Student: What is the target, and where does the binder sit?

Tutor: It is a glutaredoxin family protein from Actinomycetota. The site spans parts of its helices, a strand and nearby loops.

Student: Here is the target sequence: MVVLTRAGCHLCDDAIAIVQAVCAETGDTWATRDIDADPELRRRYTDEVPVTFVDGAQHDYWRVDPSRLRTALTARRR

And this is the starting design, an 86-residue minibinder: SEEERRALMRRIRKRFDELVEELAAGLSPEDGRRMNLALASAMIYVVQHGDVAETRRRFEAAVEEFPAELRAIAREIFERLLALAQ

Co-folded model of the target and the binder:
């Protein structure tokens, strides 16, 4: 899964901590992308970060609920 | 409208970041995550639905089990953000 982030973003730090913990449990890989390094990502997502994507589909924005994320990652394996 | 929704998202997010820095900088990482999940969920709801009364009901349910000090901080930020949607 991918997390779109920005430097100095408290919500992004929270999201990363949750994503790291859930992915460690499920065995899923994850990565971050800094939207400020890509003008198109900055333009599109600047008000929504953190934005989470599961298999290229947007999962949520601003928040990560551990239960909802775990369900989304587990459901796609079935 | 989609334009109105996006304009509200911009205003809420900018103010969210300001208020968290001002009022919640001293929270532990765990307490900050609990508060931010509740606040963000409420703000997503009001951005998507515009229903202030239901947003308030959902927020109060989410913070019901918070320690009193954490709940007070969360409520202060919530009310300032909700005002942007009214």

Tutor: Two binder helices face the target around Leu11, Asp47 and the stretch from Asp60 to Asp65. All structures and binding effects here are computed, and would need confirming by experiment.

Student: What happens with R13G and A40E together?

Tutor: Predicted binding is greatly reduced, and no reliable pose emerges. The binder's Arg13 and Ala40 both lie against target Trp62, and Arg13 also touches Leu11 and hydrogen-bonds to the Val49 backbone. Losing that long side chain or putting a charge beside the ring could each be costly.

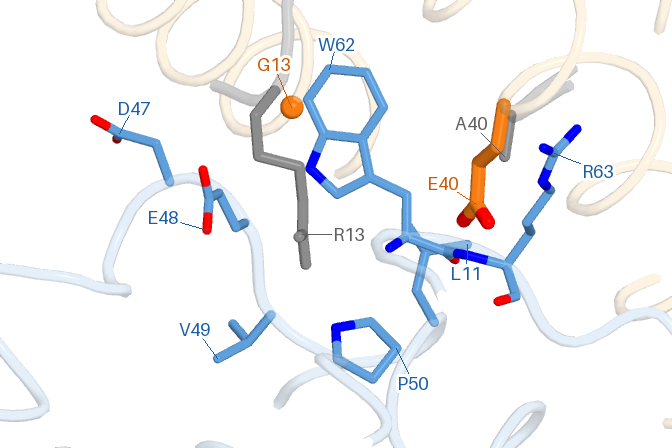
R13G and A40E laid onto the earlier pose near target Leu11, Val49 and Trp62, with old side chains gray, new ones orange and target residues blue. In every panel, a dashed line is a polar contact in that particular model; the text goes by what most predictions agree on, which may be fewer bonds.

Student: And R13H with G32K?

Tutor: This variant ranks lower. His13 keeps the bond to target Val49 and the Trp62 contact but loses Leu11, perhaps through shorter reach. Lys32, like the glycine, only grazes target Asp14. The two effects cannot be separated.

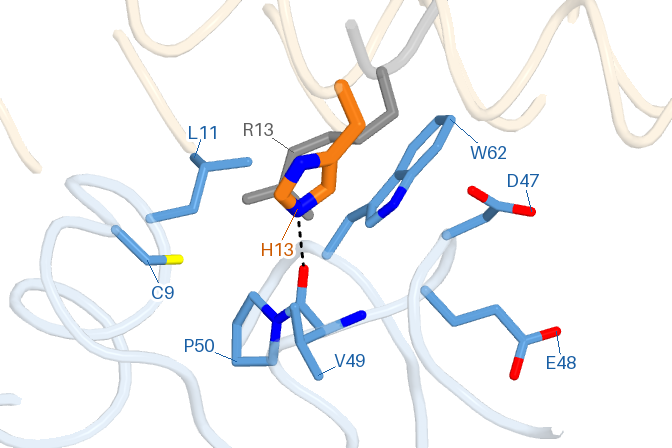
R13H near target Leu11, Val49 and Trp62.

Student: What about R33H?

Tutor: Predicted affinity is lower. Arg33, on the binder's second helix, rests against target Asp14, Ala17 and Ile18. Histidine instead hydrogen-bonds to Asp60 and Arg68, suggesting that the binder shifts to a less favorable pose.

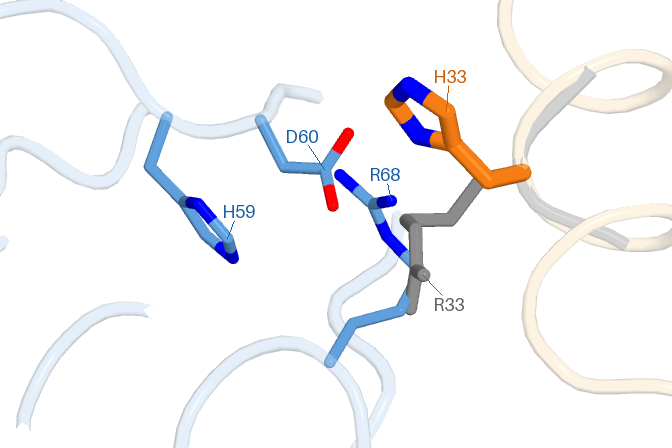
R33H near target Asp60 and Arg68, with the old binder laid onto the new pose.

Student: How does Y45V fare?

Tutor: Predicted binding is essentially unchanged, so Tyr45 stays. Neither side chain at this second-helix position makes lasting contact with the target, which probably explains the tolerance.

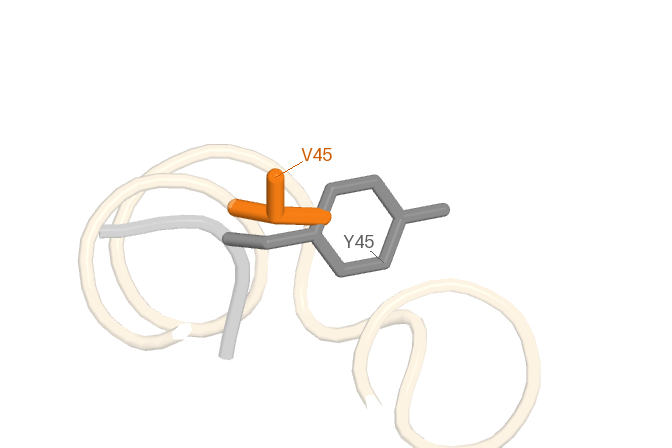
Y45V, with no target residue close enough to draw.

Student: What do E21D and I44T do?

Tutor: Together they reduce predicted binding. Asp21 gains a hydrogen bond to target His10, which glutamate only brushes. Ile44 lies across target Tyr61, Trp62 and Arg63, and the smaller threonine loses Trp62, possibly outweighing that gain.

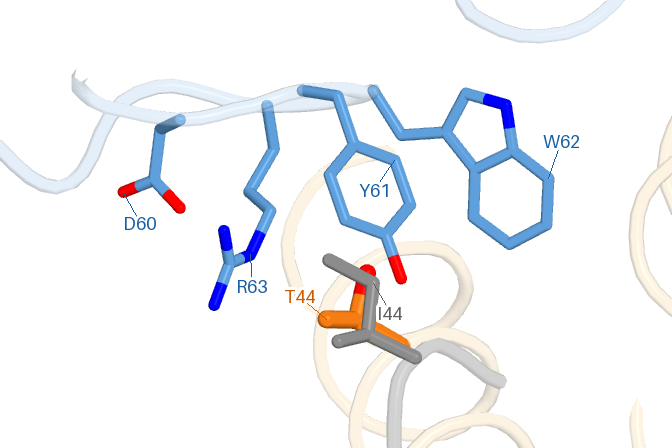
I44T beside target Tyr61, Trp62 and Arg63.

Student: And R13Y?

Tutor: It ranks lower. On the binder's first helix, tyrosine touches target Asp47, Val49 and Trp62, but loses Leu11 and the Val49 backbone bond. A rigid ring seems a poor substitute for arginine's flexible chain and hydrogen-bonding tip.

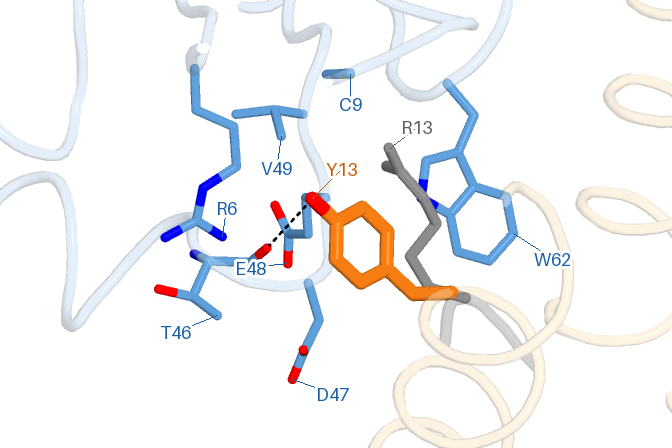
R13Y among target Asp47, Val49 and Trp62.

Student: What about R10W?

Tutor: Predicted affinity drops. Both side chains rest against target Asp47, so the contacts alone do not explain it. Arginine's positive charge may simply suit that acidic neighbor better.

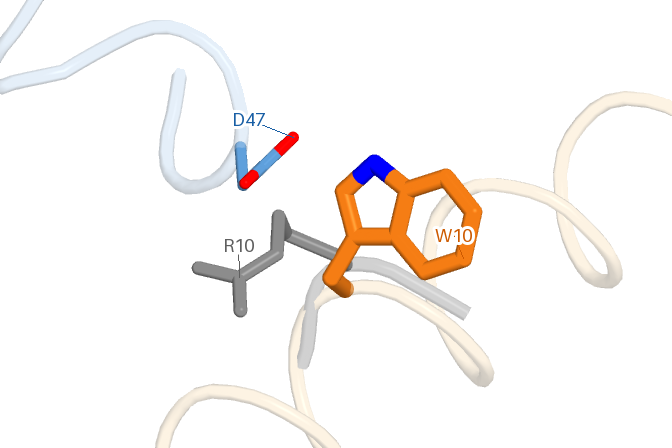
R10W beside target Asp47.

Student: How do G32F and I44S fare together?

Tutor: Predicted binding is reduced. Phe32 reaches target His10, but Ser44 keeps only Tyr61 of isoleucine's three partners. As with threonine, a short side chain may leave this patch underfilled, though neither is tested alone.

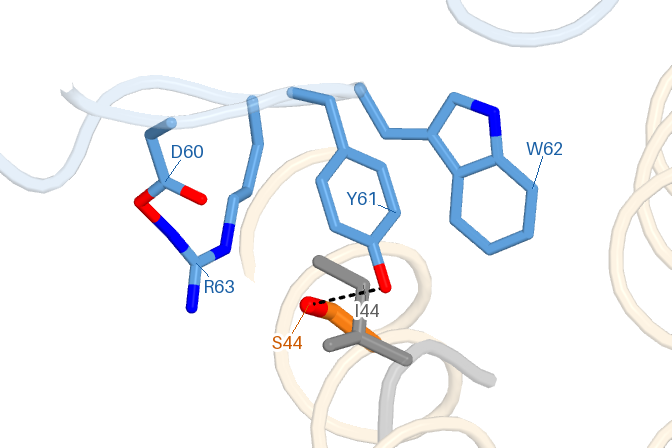
I44S near target Tyr61, Trp62 and Arg63.

Student: And G32P?

Tutor: It ranks about the same and is not kept. Proline gives up glycine's faint contact with target Asp14, while the neighboring binder Arg33 forms a salt bridge there. Position 32 appears peripheral.

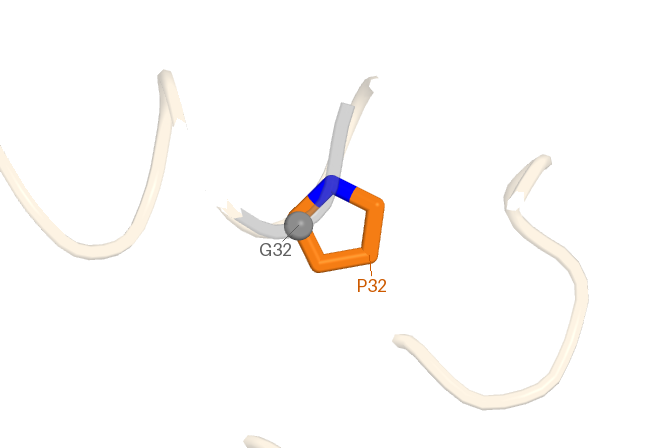
G32P, with no target residue within drawing range.

Student: What does Q48W do?

Tutor: The variant ranks far lower, with no trustworthy pose. The binder's Gln48 only skims target Tyr61. Tryptophan may be too bulky for that edge, but this is a guess.

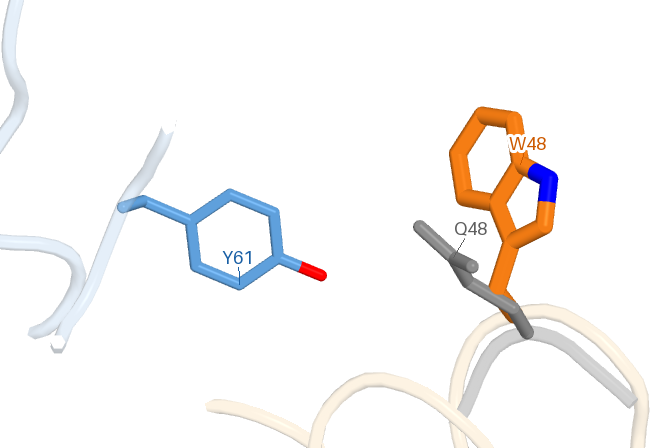
Q48W beside target Tyr61.

Student: What about I44Q?

Tutor: Predicted binding is improved, making this the best design so far. Glutamine gives up isoleucine's contact with target Trp62, stays against Tyr61, and hydrogen-bonds to Asp60, Arg63 and the Tyr61 backbone. Its amide both donates and accepts, with a reach that serine and threonine lack, which likely suits this polar patch. Binder Gln48 also gains a hydrogen bond to Tyr61.

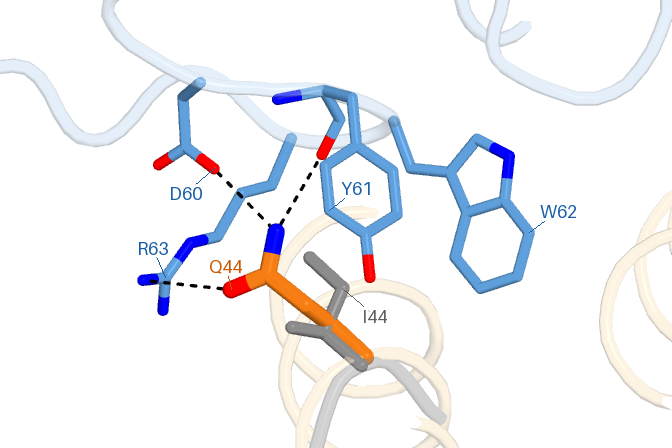
I44Q among target Asp60, Tyr61 and Arg63.

Student: With Gln44 in place, what does S41K do?

Tutor: Predicted affinity is much lower, despite new salt bridges from binder Arg6 and Arg10 to target Glu48. Ser41 hydrogen-bonds to target Arg63, whereas lysine merely lies against it, probably bringing like charges together. Binder Val47 also loses target Trp62, and Gln48 its bond to Tyr61.

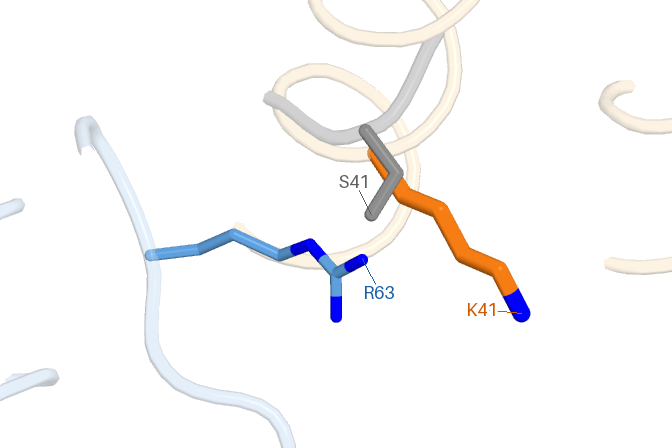
S41K beside target Arg63.

Student: And Q48E?

Tutor: Predicted affinity is higher, so Glu48 joins Gln44 in the best design so far. Both glutamine and glutamate hydrogen-bond to target Tyr61. The contacts do not explain the gain, but a charged carboxylate may be the stronger acceptor.

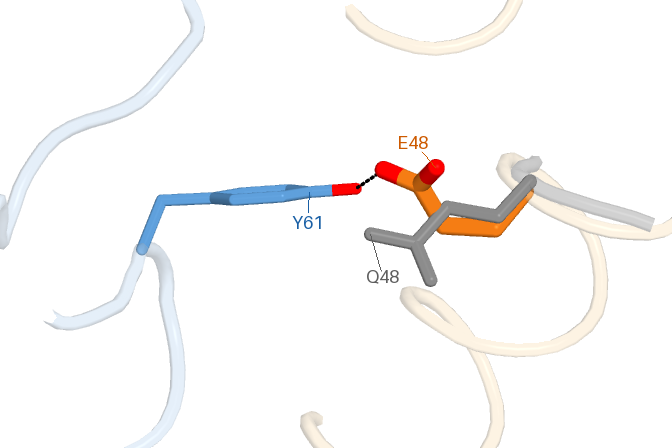
Q48E beside target Tyr61.

Student: How does N36L fare?

Tutor: It ranks lower. The binder's Asn36 touches target Leu11 and hydrogen-bonds to Asp14. Leucine keeps Leu11 and adds His10 but cannot form that bond, which may matter more than the added nonpolar contact.

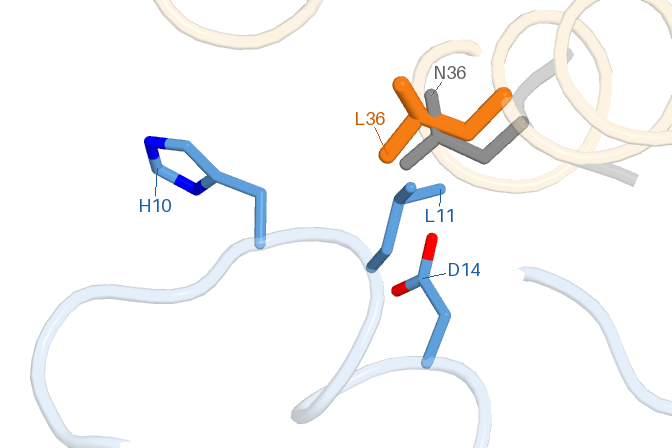
N36L near target His10, Leu11 and Asp14.

Student: What about G32T with Q44I?

Tutor: Predicted binding is reduced. Thr32 hardly reaches target Asp14, much like glycine. Isoleucine regains target Trp62 but forfeits the hydrogen bonds to Asp60, Tyr61 and Arg63. Given the isolated I44Q result, that is the likelier cause.

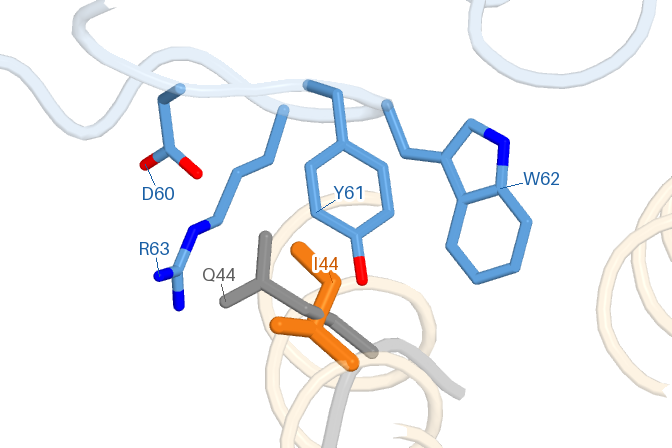
Q44I beside target Asp60, Tyr61, Trp62 and Arg63.

Student: And K14R with A25G?

Tutor: The pair lowers predicted affinity. Arg14 makes a salt bridge to target Asp47 that lysine lacks, while loop position 25 stays clear of the target either way. Binder Glu21 loses a hydrogen bond to target His10, and glycine might loosen the loop, but the cause is uncertain.

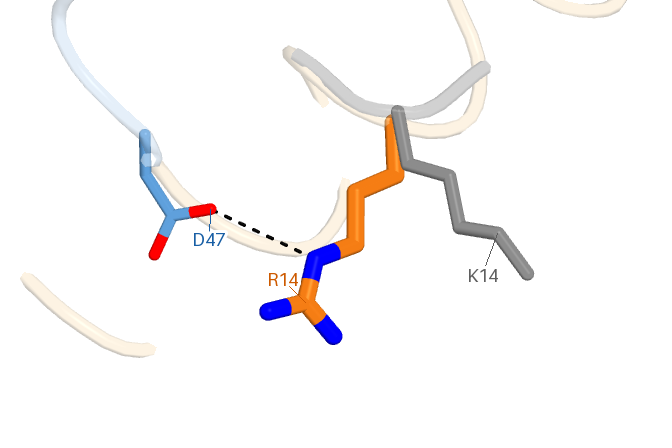
K14R beside target Asp47.

Student: What do R6P and L37F do?

Tutor: Predicted binding is improved, and both are kept. By this stage binder Arg6 has no persistent target contact, nor does proline. Leu37 touches target Asp65, while phenylalanine covers Arg63 too. An aromatic face suits arginine's flat charged group, but neither replacement can be credited alone.

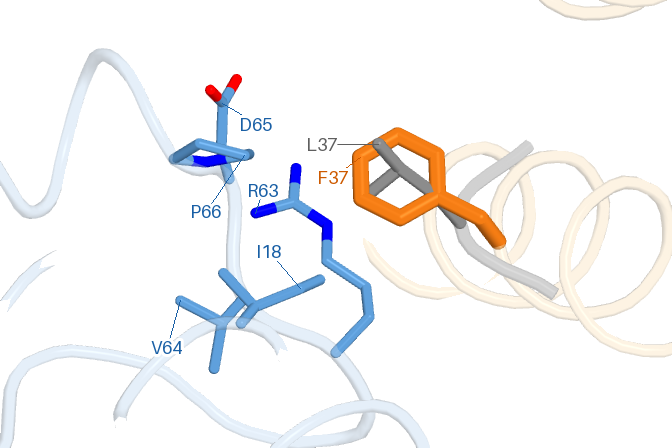
L37F near target Arg63 and Asp65.

Student: Which design is best overall?

Tutor: The one carrying R6P, L37F, I44Q and Q48E. It ranks far higher than the start, with a confidently predicted interface.

Its sequence is: SEEERPALMRRIRKRFDELVEELAAGLSPEDGRRMNFALASAMQYVVEHGDVAETRRRFEAAVEEFPAELRAIAREIFERLLALAQ

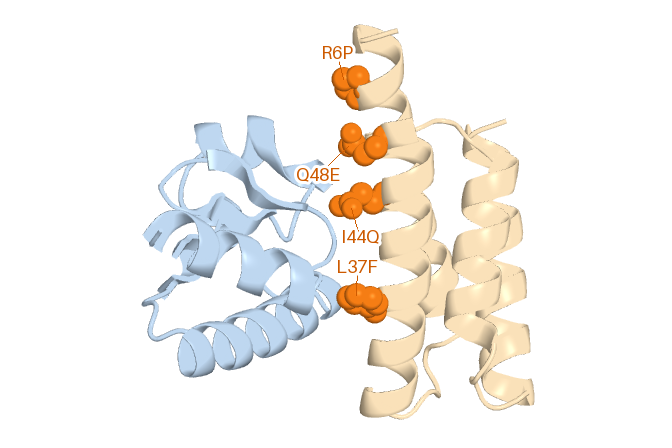
The final complex, with the target pale blue, the binder pale orange and the side chains that differ from the start as orange spheres.

Student: So what does this target want from a binder?

Tutor: The predictions favor a largely nonpolar cradle for target Trp62, formed by binder Met9, Ile12, Ala40, Met43, Val47 and the chain of Arg13, with Phe16 against target Leu11. Several of these are never varied, so their role is inferred from contacts.

Around that core, they favor well-matched polar groups: Gln44 for target Asp60, Tyr61 and Arg63, Glu48 for Tyr61, and a small Ser41 for Arg63. Arginine is preferred at binder positions 10 and 13, near target Asp47, while Arg33 and Asn36 suit the area around target Asp14 and Leu11. Phe37 fits over Arg63 and Asp65, though its support comes from a paired replacement.

The predictions argue against lysine at binder position 41, tryptophan at 48, aromatic substitutes for those arginines, combining Gly13 with Glu40, and probably short side chains at 44.